# Swapping residues in an antibody Fv against a bacterial YfbM family protein

Target, a YfbM family protein: MGMSGNYFRTSESTVEKIRRGEIALSDLIYDKAEKEHIVDIDKAWHAIQFTLTGASYGGDDDNIFSRLVLSGNTLLEEDDDEFSSMLMAVPDVKALAAALALLTQEDFRERFNVQEMLENQIYPVTEDDDEEDFFEYVWDAVEELKEFFDDAAREGQAVIFYVM

Starting Fv, numbered sequentially along each chain: VH: EVQLVQSGAEVKKPGSSVKVSCKASGYTFDDYFISWVRQAPGQGLEWMGVIVPYNGYTNYAQKFQGRVTITADESTSTAYMELSSLRSEDTAVYYCARYGEIPSKTLAYWGQGTLVTVSS VL: NFMLTQPHSVSESPGKTVTISCTRSSGSIRSYSVQWYQQRPGSAPTTVIYENNKRPSGVPDRFSGSIDSSSNSASLTISGLKTEDEADYYCQSNTFYAPSIVFGGGTKLTVL

Folding the sequences together gives this model.
């Protein structure tokens, strides 16, 4: 069983209810009515993080993509785990949507480096992976994120990244 | 036919502001990014910033950060660029330009330009 | 952040071939595609090359673009020069980290 990366788009008011403890994130992500507001990118999240930032976690503040996956901006202030749920506020969602919209497959391929991922222990890369198959797998996830963030930005929504 | 029609030339005093309009037609306004580019007399092209009309996202060149505001009005299919605290070196032709289809980074269509003259 | 450097001017005779260079100061020229614009006096720029080497509809095939990784540069080549090719030419690329544009300084082409 692996670690799946997921994104949930919702209103700022819902985020505030979660932060105040009025509802739990689990109450929403398992709700059938919210299914269309969730994208599951499976095991691609760590490769996306590394390819776009050059770091296994966080990244340069000048790089908007440092806020896409493992940003360190935790949903709950008391959380300090590396894989805690991450919050993208509405301004960051809009910026990410614009940056993702202009990110081409060729732009991504120029940065995509399986050998560097192995050296940095990027999940779930192994020495046995076919590099072109793994690229296509990760890029398919990026294309899903392009559509997801476009939808979230148009609706003025926040986004929560979480690992399951 | 894609067209970008800009407002007319303006003469401004130092310290004032100017707001240039760019009315788009011939396409779905929200589907494309718009940049503003200026050109001082006898000089090259200088990028000022971009707007994503459907969500209001903007990104400005550092040189203009704090002085430029780019906005868009979907209901009128019009983009705006406002430059404040004008100086004589802001005398230039100001262009709006529409990007090509996403994910193109090309400025595919350009307005006719708006001359802004800043003099005392 | 990076700069795109172009020669200030180039000149050549009608019927000949000219090449205009565009050198990127940092990061790979291959990181983002290069566009080329033609600007005639008193007019807005128009695209003559996009995505390194593609021509918009209506641009003659005597306009071509290329990339050279070893010199970290792009080139616009115009063959069979005509007097109407006399214009300013700008290269353009983008930064990775946010939607933003960088122009080259421009090249004045004179057809003698």
């Amino acid at each position: 069983m692996g670690m799946s990366g997921n994104y949930f788009r919702t209103s700022e008011s819902t985020v505030e209810k979660i932060r105040r403890g009025e509802i739990a994130l689990s109450d929403l992500i398992y709700d059938k009515a919210e299914k269309e507001h969730i994208v599951d990118i499976d095991k691609a999240w760590h490769a996306i993080q590394f390819t776009l930032t050059g770091a296994s976690y966080g990244g340069d503040d000048d790089n908007i993509f440092s806020r896409l996956v493992l940003s360190g901006n935790t949903l709950l202030e008391e959380d300090d785990d590396e894989f805690s749920s991450m919050l993208m506020a509405v301004p960051d969602v809009k910026a990410l949507a614009a940056a993702l919209a202009l990110l081409t497959q060729e732009d991504f391929r120029e940065r995509f480096n399986v050998q560097e991922m192995l050296e940095n222990q990027i999940y779930p890369v192994t020495e046995d992976d076919d590099e072109e198959d793994f690229f296509e797998y990760v890029w398919d996830a990026v294309e899903e994120l392009k559509e997801f963030f476009d939808d979230a930005a148009r609706e003025g929504q926040a986004v929560i990244f979480y690992v399951m | 036919e894609v067209q970008l029609v800009q407002s007319g030339a303006e003469v401004k005093k130092p310290g004032s502001s100017v707001k240039v309009s760019c009315k788009a037609s011939g396409y779905t306004f929200d589907d494309y990014f718009i940049s503003w580019v200026r050109q001082a007399p006898g000089q090259g092209l200088e990028w000022m910033g971009v707007i994503v009309p459907y969500n209001g996202y903007t990104n400005y060149a550092q040189k203009f950060q704090g002085r430029v505001t780019i906005t868009a009005d979907e209901s009128t299919s019009t983009a705006y660029m406002e430059l404040s605290s004008l100086r004589s070196e802001d005398t230039a032709v100001y262009y709006c330009a529409r990007y090509g289809e996403i994910p193109s980074k090309t400025l595919a269509y350009w307005g006719q330009g708006t001359l802004v003259t800043v003099s005392s | 952040n990076f700069m795109l450097t172009q020669p200030h001017s180039v000149s050549e005779s009608p019927g000949k071939t000219v090449t205009i260079s565009c050198t990127r100061s940092s990061g790979s020229i291959r990181s983002y595609s290069v566009q080329w614009y033609q600007q005639r006096p008193g007019s807005a720029p128009t695209t003559v090359i996009y995505e390194n080497n593609k021509r918009p509809s209506g641009v003659p095939d005597r306009f071509s673009g290329s990339i050279d990784s070893s010199s970290n540069s792009a080139s616009l080549t115009i063959s069979g020069l005509k007097t109407e090719d006399e214009a300013d030419y700008y290269c353009q690329s983008n930064t990775f980290y946010a939607p933003s544009i960088v122009f080259g300084g421009g090249t004045k082409l004179t057809v003698l």

All structures and binding changes here are computed predictions, not measurements.

## Trial 1: heavy Y to W at position 57, heavy K to L at 105

Is binding impaired by these swaps?

Prediction: Yes, greatly impaired.

Heavy W57 keeps tyrosine's contacts with target K94, A95 and A98. Heavy L105 still touches target L102, but loses lysine's hydrogen bond to that backbone and its salt bridge to target D107. Those losses may matter, though neither swap is isolated.

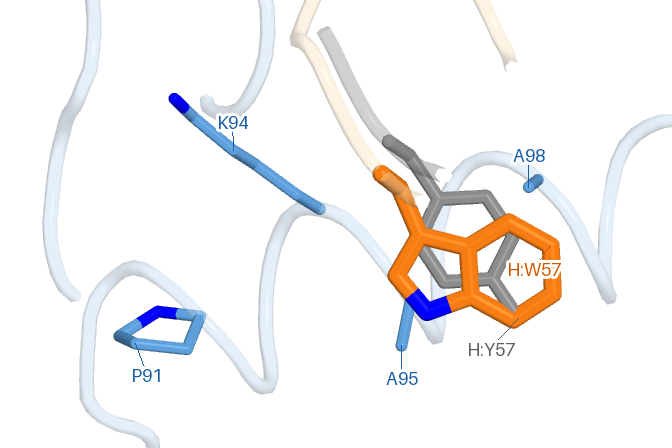
Heavy Y to W at 57 beside target K94, A95 and A98, with the old side chain gray, the new orange and target residues blue. Each close-up shows one of several predicted models, with close polar atoms joined by dashes; the description keeps to bonds found in a majority of the models.

## Trial 2: heavy K to R at position 105, light F to L at 96

Does this pair strengthen, weaken or preserve binding?

Prediction: Weakens it sharply, by this estimate.

No reliable pose emerges. Leucine may fill less of light F96's site among target L52, F65, L103 and R111, while arginine may disturb heavy K105's polar contacts.

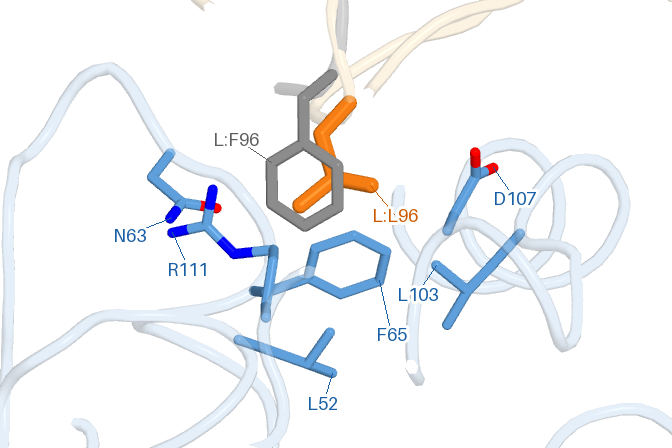
Light F to L at 96 among target L52, F65, L103 and R111.

## Trial 3: light Y to F at position 32, light F to Y at 96

Which binds more tightly, this variant or the current lead?

Prediction: Neither; they look equivalent.

Light F32 keeps target D107 and adds R111. Light Y96 hydrogen-bonds to target T51's backbone and trades L103 for N63. Both positions stay aromatic, which may explain the tolerance. Neither swap is kept.

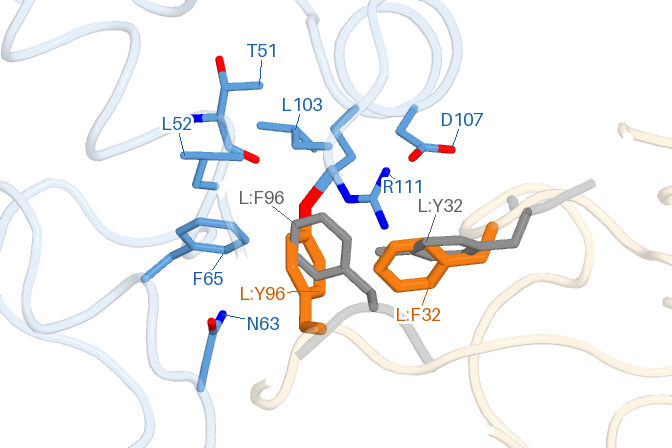
Light F to Y at 96 and Y to F at 32 near target T51, F65 and R111.

## Trial 4: heavy I to L at position 102, light S to Y at 31, light Y to L at 97

Do these swaps improve or worsen binding?

Prediction: Neither; they look neutral.

Heavy L102 touches target L102 as well as A101. Light Y31 reaches target E110 and R111, where serine made little contact, and light L97 adds target D62 to N63. The extra contacts bring no net gain, so the starting design stays.

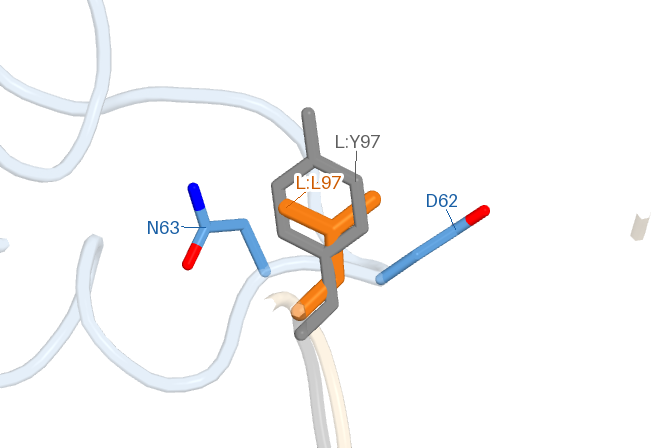
Light Y to L at 97 beside target D62 and N63.

## Trial 5: heavy Y to W at position 54

What is this swap's impact on binding strength?

Prediction: Binding strength increases, making this the current lead.

Like tyrosine, heavy W54 hydrogen-bonds to target D150 and rests against R154. Elsewhere, light S31 gains a backbone hydrogen bond with target R111. The indole ring may fit better, though its unchanged partners do not show why.

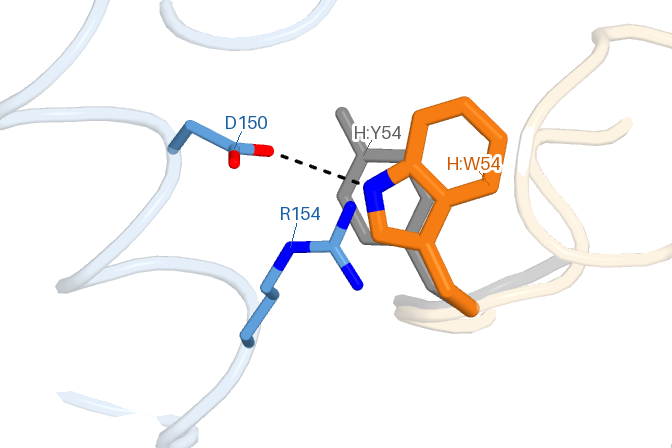
Heavy Y to W at 54 beside target D150 and R154.

## Trial 6: heavy Y to V at position 57

Does valine make a better or a worse binder?

Prediction: A much worse binder.

The variant cannot be placed with confidence. Short, branched valine probably cannot cover the helical surface at target K94, A95 and A98 as a ring does.

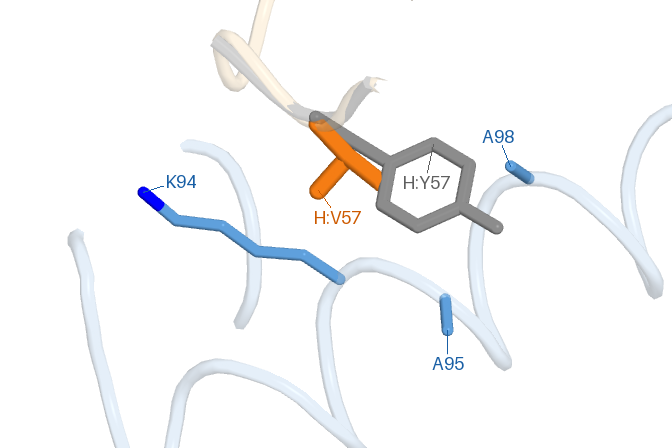
Heavy Y to V at 57, overlaid on the earlier pose beside target K94, A95 and A98.

## Trial 7: heavy Y to F at position 57

Is binding impaired by phenylalanine here?

Prediction: No, it is preserved.

Heavy F57 covers the same target K94, A95 and A98, suggesting that the ring matters and the hydroxyl is dispensable. The current lead keeps tyrosine.

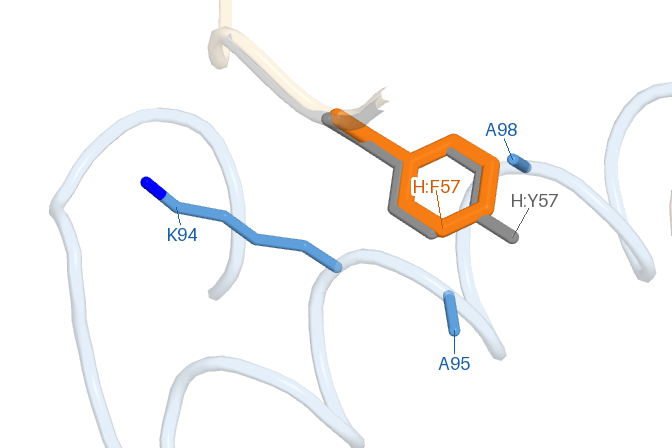
Heavy Y to F at 57 against target K94, A95 and A98.

## Trial 8: heavy I to D at position 102, light S to T at 31, light Y to W at 32

Does this trio strengthen, weaken or preserve binding?

Prediction: Weakens it greatly, by this estimate.

Heavy D102 loses isoleucine's contact with target A101. Light T31 retains the backbone bond with target R111, and light W32 newly reaches target F65, L102 and L103. Charge at a nonpolar contact may be costly, but the bulkier ring could also contribute.

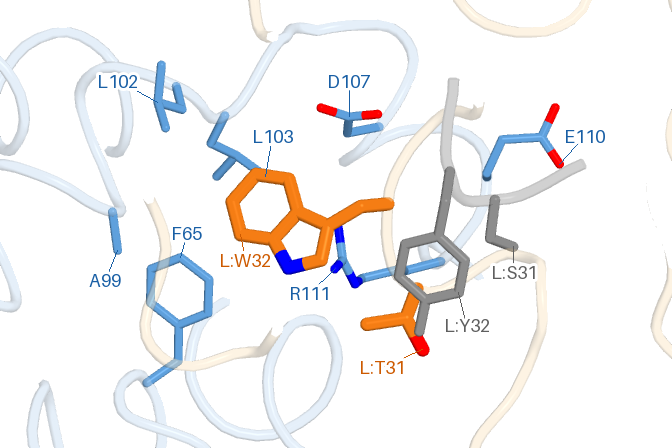
Light Y to W at 32 and S to T at 31 near target F65, L102, L103 and R111.

## Trial 9: heavy K to R at position 105

Which binds more tightly, the arginine variant or the current lead?

Prediction: The current lead does.

Heavy R105 still touches target L102, but loses the bond to its backbone and the salt bridge to target D107. Positive charge alone seems insufficient without lysine's geometry.

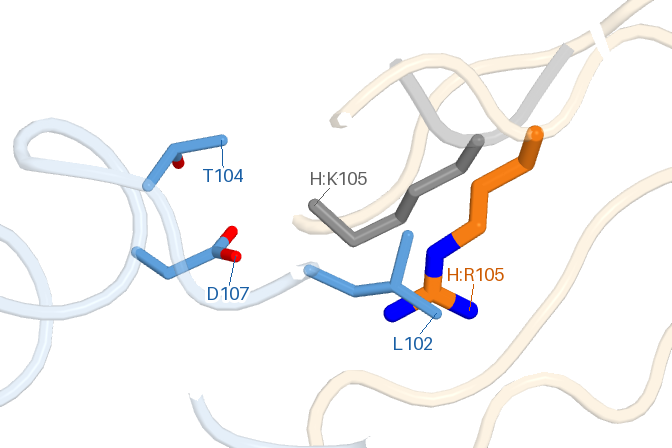
Heavy K to R at 105 near target L102, T104 and D107.

## Trial 10: heavy N to R at position 55, light Y to K at 97

Do these swaps improve or worsen binding?

Prediction: They worsen it severely.

In the current lead, heavy N55 touches target K94 and A153, with a backbone hydrogen bond to K94, and light Y97 meets target D62 and N63. Arginine might repel target K94, but no dependable pose is available to check.

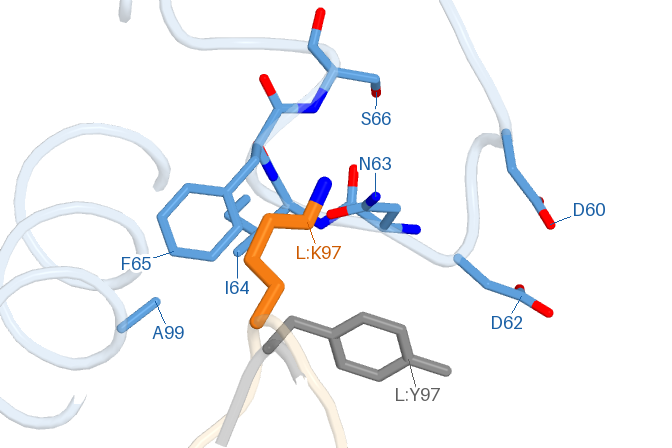
Light Y to K at 97, overlaid on the earlier pose near target D62 and N63.

## Trial 11: heavy F to A at position 33, heavy W to Y at 54, light I to M at 101

How do these swaps affect binding strength?

Prediction: Binding strength decreases steeply.

Alanine removes the heavy F33 ring that lay on target A98 and L102, and tyrosine reverses trial 5. Light I101 had no consistent target contact. The heavy swaps are thus likelier causes, although the variant's pose is uncertain.

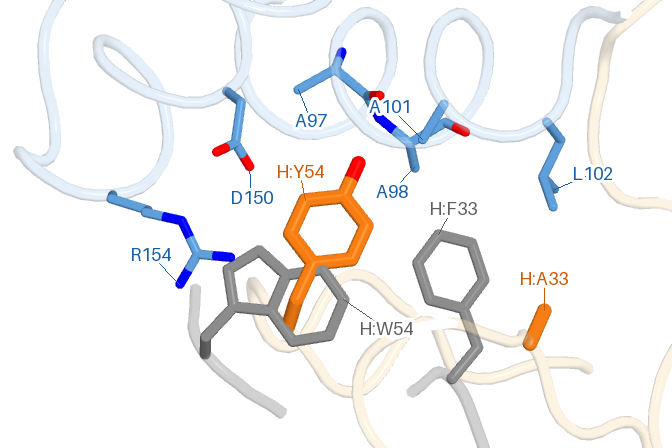
Heavy W to Y at 54 and F to A at 33 near target A98, L102, D150 and R154.

## Trial 12: light Y to D at position 97, light P to V at 99

Does this pair make a better or a worse binder?

Prediction: A better binder, and both swaps carry forward.

Light D97 contacts target I64 instead of D62 and N63. Light V99 settles against target A98 and A99, whereas proline only grazed that helix. Closer nonpolar packing may help, even though light F96 loses target L52, F65 and L103. Neither swap can be credited alone.

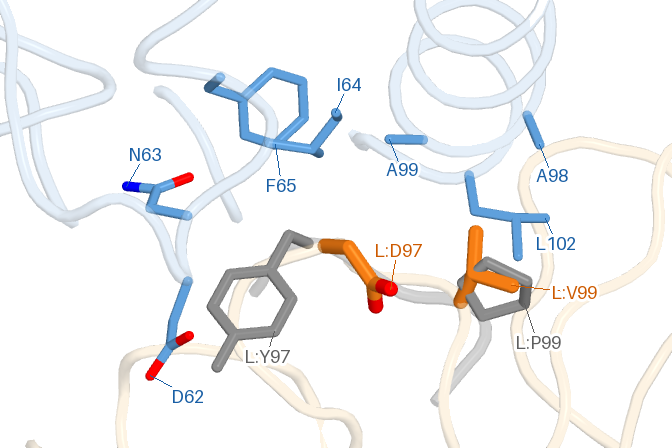
Light Y to D at 97 and P to V at 99 near target I64, A98 and A99.

## Trial 13: heavy W to A at position 54, heavy Y to F at 57, light Y to H at 32

Is binding impaired by this combination?

Prediction: Yes, impaired.

Heavy A54 touches target R154 but loses the bond to D150. Light H32 gives up tyrosine's hydrogen bond to target R111 and only brushes D107. Heavy F57 keeps its contacts, so suspicion falls on the other two.

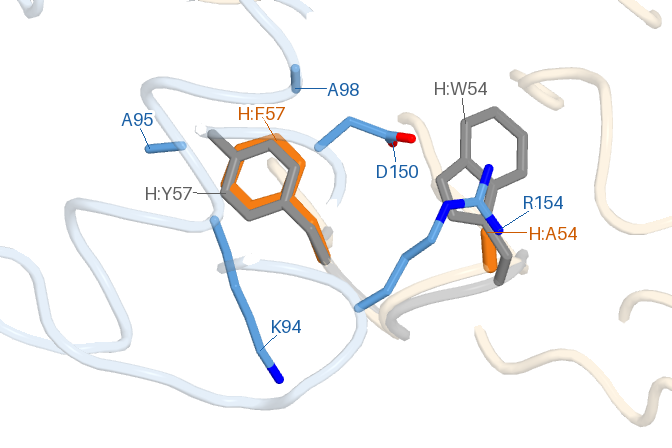
Heavy Y to F at 57 and W to A at 54 near target K94, A98, D150 and R154.

## Trial 14: heavy W to Y at position 54

Does restoring tyrosine strengthen, weaken or preserve binding?

Prediction: Weakens it greatly, by this estimate.

Heavy Y54 keeps target R154 but loses the D150 hydrogen bond. The binder shifts, and light Y32 loses its packing against target D107 and R111, suggesting that tryptophan helps position the whole interface.

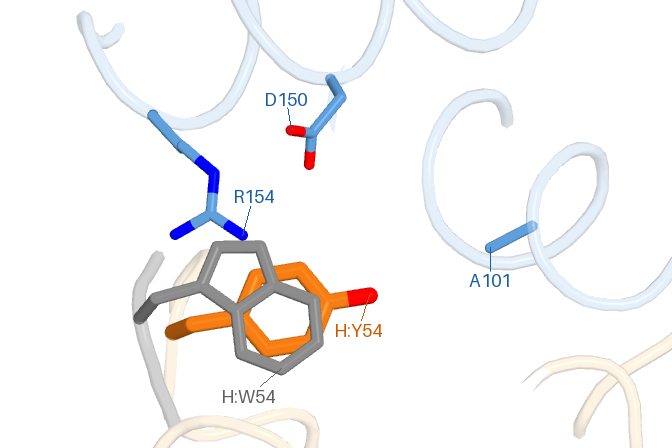
Heavy W to Y at 54 near target A101, D150 and R154.

## Trial 15: heavy Y to F at position 57, light F to W at 96, light A to T at 98

Which binds more tightly, this variant or the current lead?

Prediction: The variant, so all three swaps are kept.

Light W96 trades contacts with target D62 and N63 for hydrogen bonds with target L52's backbone and R111. Light T98 extends alanine's contact with target L102 to F65 and L103, and bonds to target A99's backbone. Heavy F57 keeps its partners and was neutral alone, so the light pair, both new hydrogen-bond donors, probably supplies the gain.

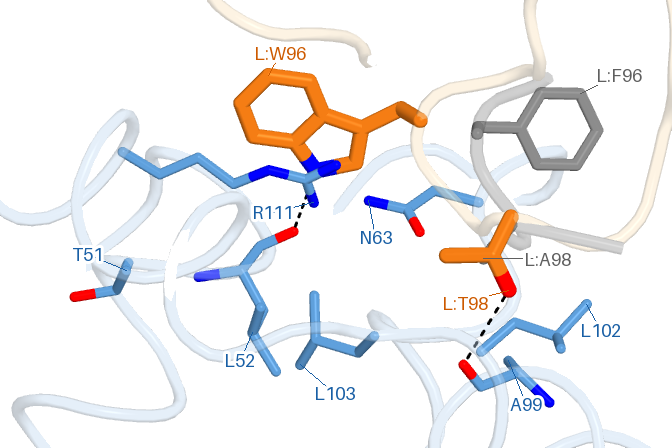
Light F to W at 96 and A to T at 98 near target L52, A99, L102 and R111.

## Trial 16: light R to G at position 30, light N to Y at 52, light V to I at 99

Do these swaps improve or worsen binding?

Prediction: They worsen it.

Light G30 nearly loses target E110, and light Y52 drops a faint contact with target E106. Light I99 keeps target A98 and A99 but loses I64. Neighboring light D97 and T98 also lose contacts, hinting at a disturbed loop, though no single cause is isolated.

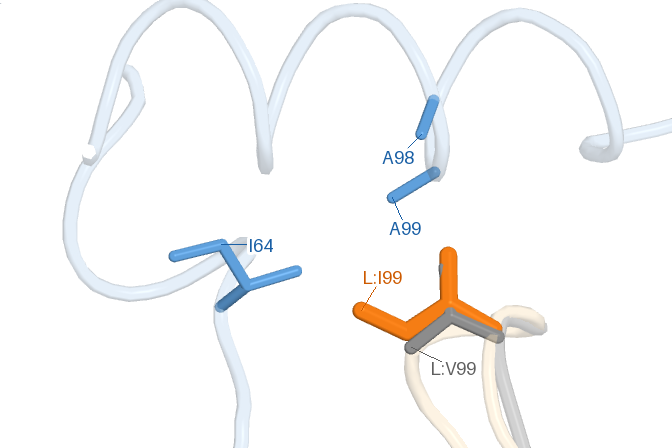
Light V to I at 99 beside target I64, A98 and A99.

## Trial 17: heavy W to Y at position 54

What is tyrosine's impact on the current lead?

Prediction: Binding strength decreases sharply.

This time heavy Y54 keeps both target D150 and R154, so local contacts do not explain the drop. Light W96 and D97 lose their hydrogen bonds with target L52, R111 and I64, suggesting an effect across the interface.

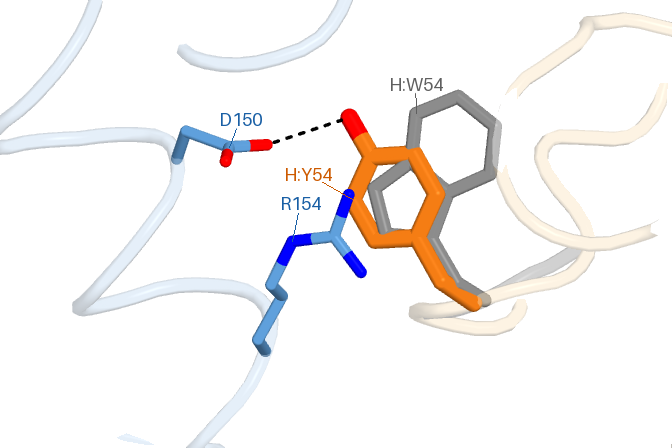
Heavy W to Y at 54 beside target D150 and R154.

## What this target wants

The best design overall comes from trial 15 and is predicted to bind far better than the start. It carries heavy W54 and F57 with light W96, D97, T98 and V99.

Final sequence: VH: EVQLVQSGAEVKKPGSSVKVSCKASGYTFDDYFISWVRQAPGQGLEWMGVIVPWNGFTNYAQKFQGRVTITADESTSTAYMELSSLRSEDTAVYYCARYGEIPSKTLAYWGQGTLVTVSS VL: NFMLTQPHSVSESPGKTVTISCTRSSGSIRSYSVQWYQQRPGSAPTTVIYENNKRPSGVPDRFSGSIDSSSNSASLTISGLKTEDEADYYCQSNTWDTVSIVFGGGTKLTVL

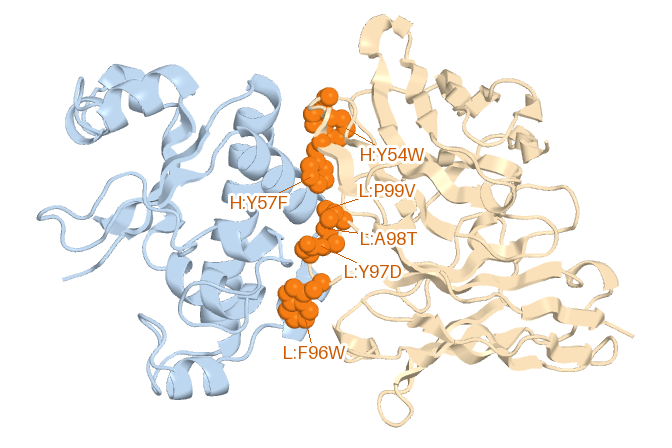
The final complex, with the target pale blue, the binder pale orange and changed side chains as orange spheres.

On the heavy chain, the predictions favor tryptophan at 54 against target D150 and R154, tyrosine or phenylalanine at 57 over target K94, A95 and A98, and lysine at 105 linking target L102's backbone and D107. Nonpolar heavy F33 and I102 and small, polar heavy N55 also look worth keeping, though they were only changed in combinations.

On the light chain, they favor W96, D97, T98 and V99 together: an aromatic donor, two short polar residues that bond to the target's backbone, and a compact nonpolar side chain against target I64, A98 and A99.

They disfavor tyrosine at heavy 54, valine at heavy 57 and arginine at heavy 105. Less certainly, they also disfavor charge at heavy 55 or 102 and losing the ring at heavy 33 or light 96.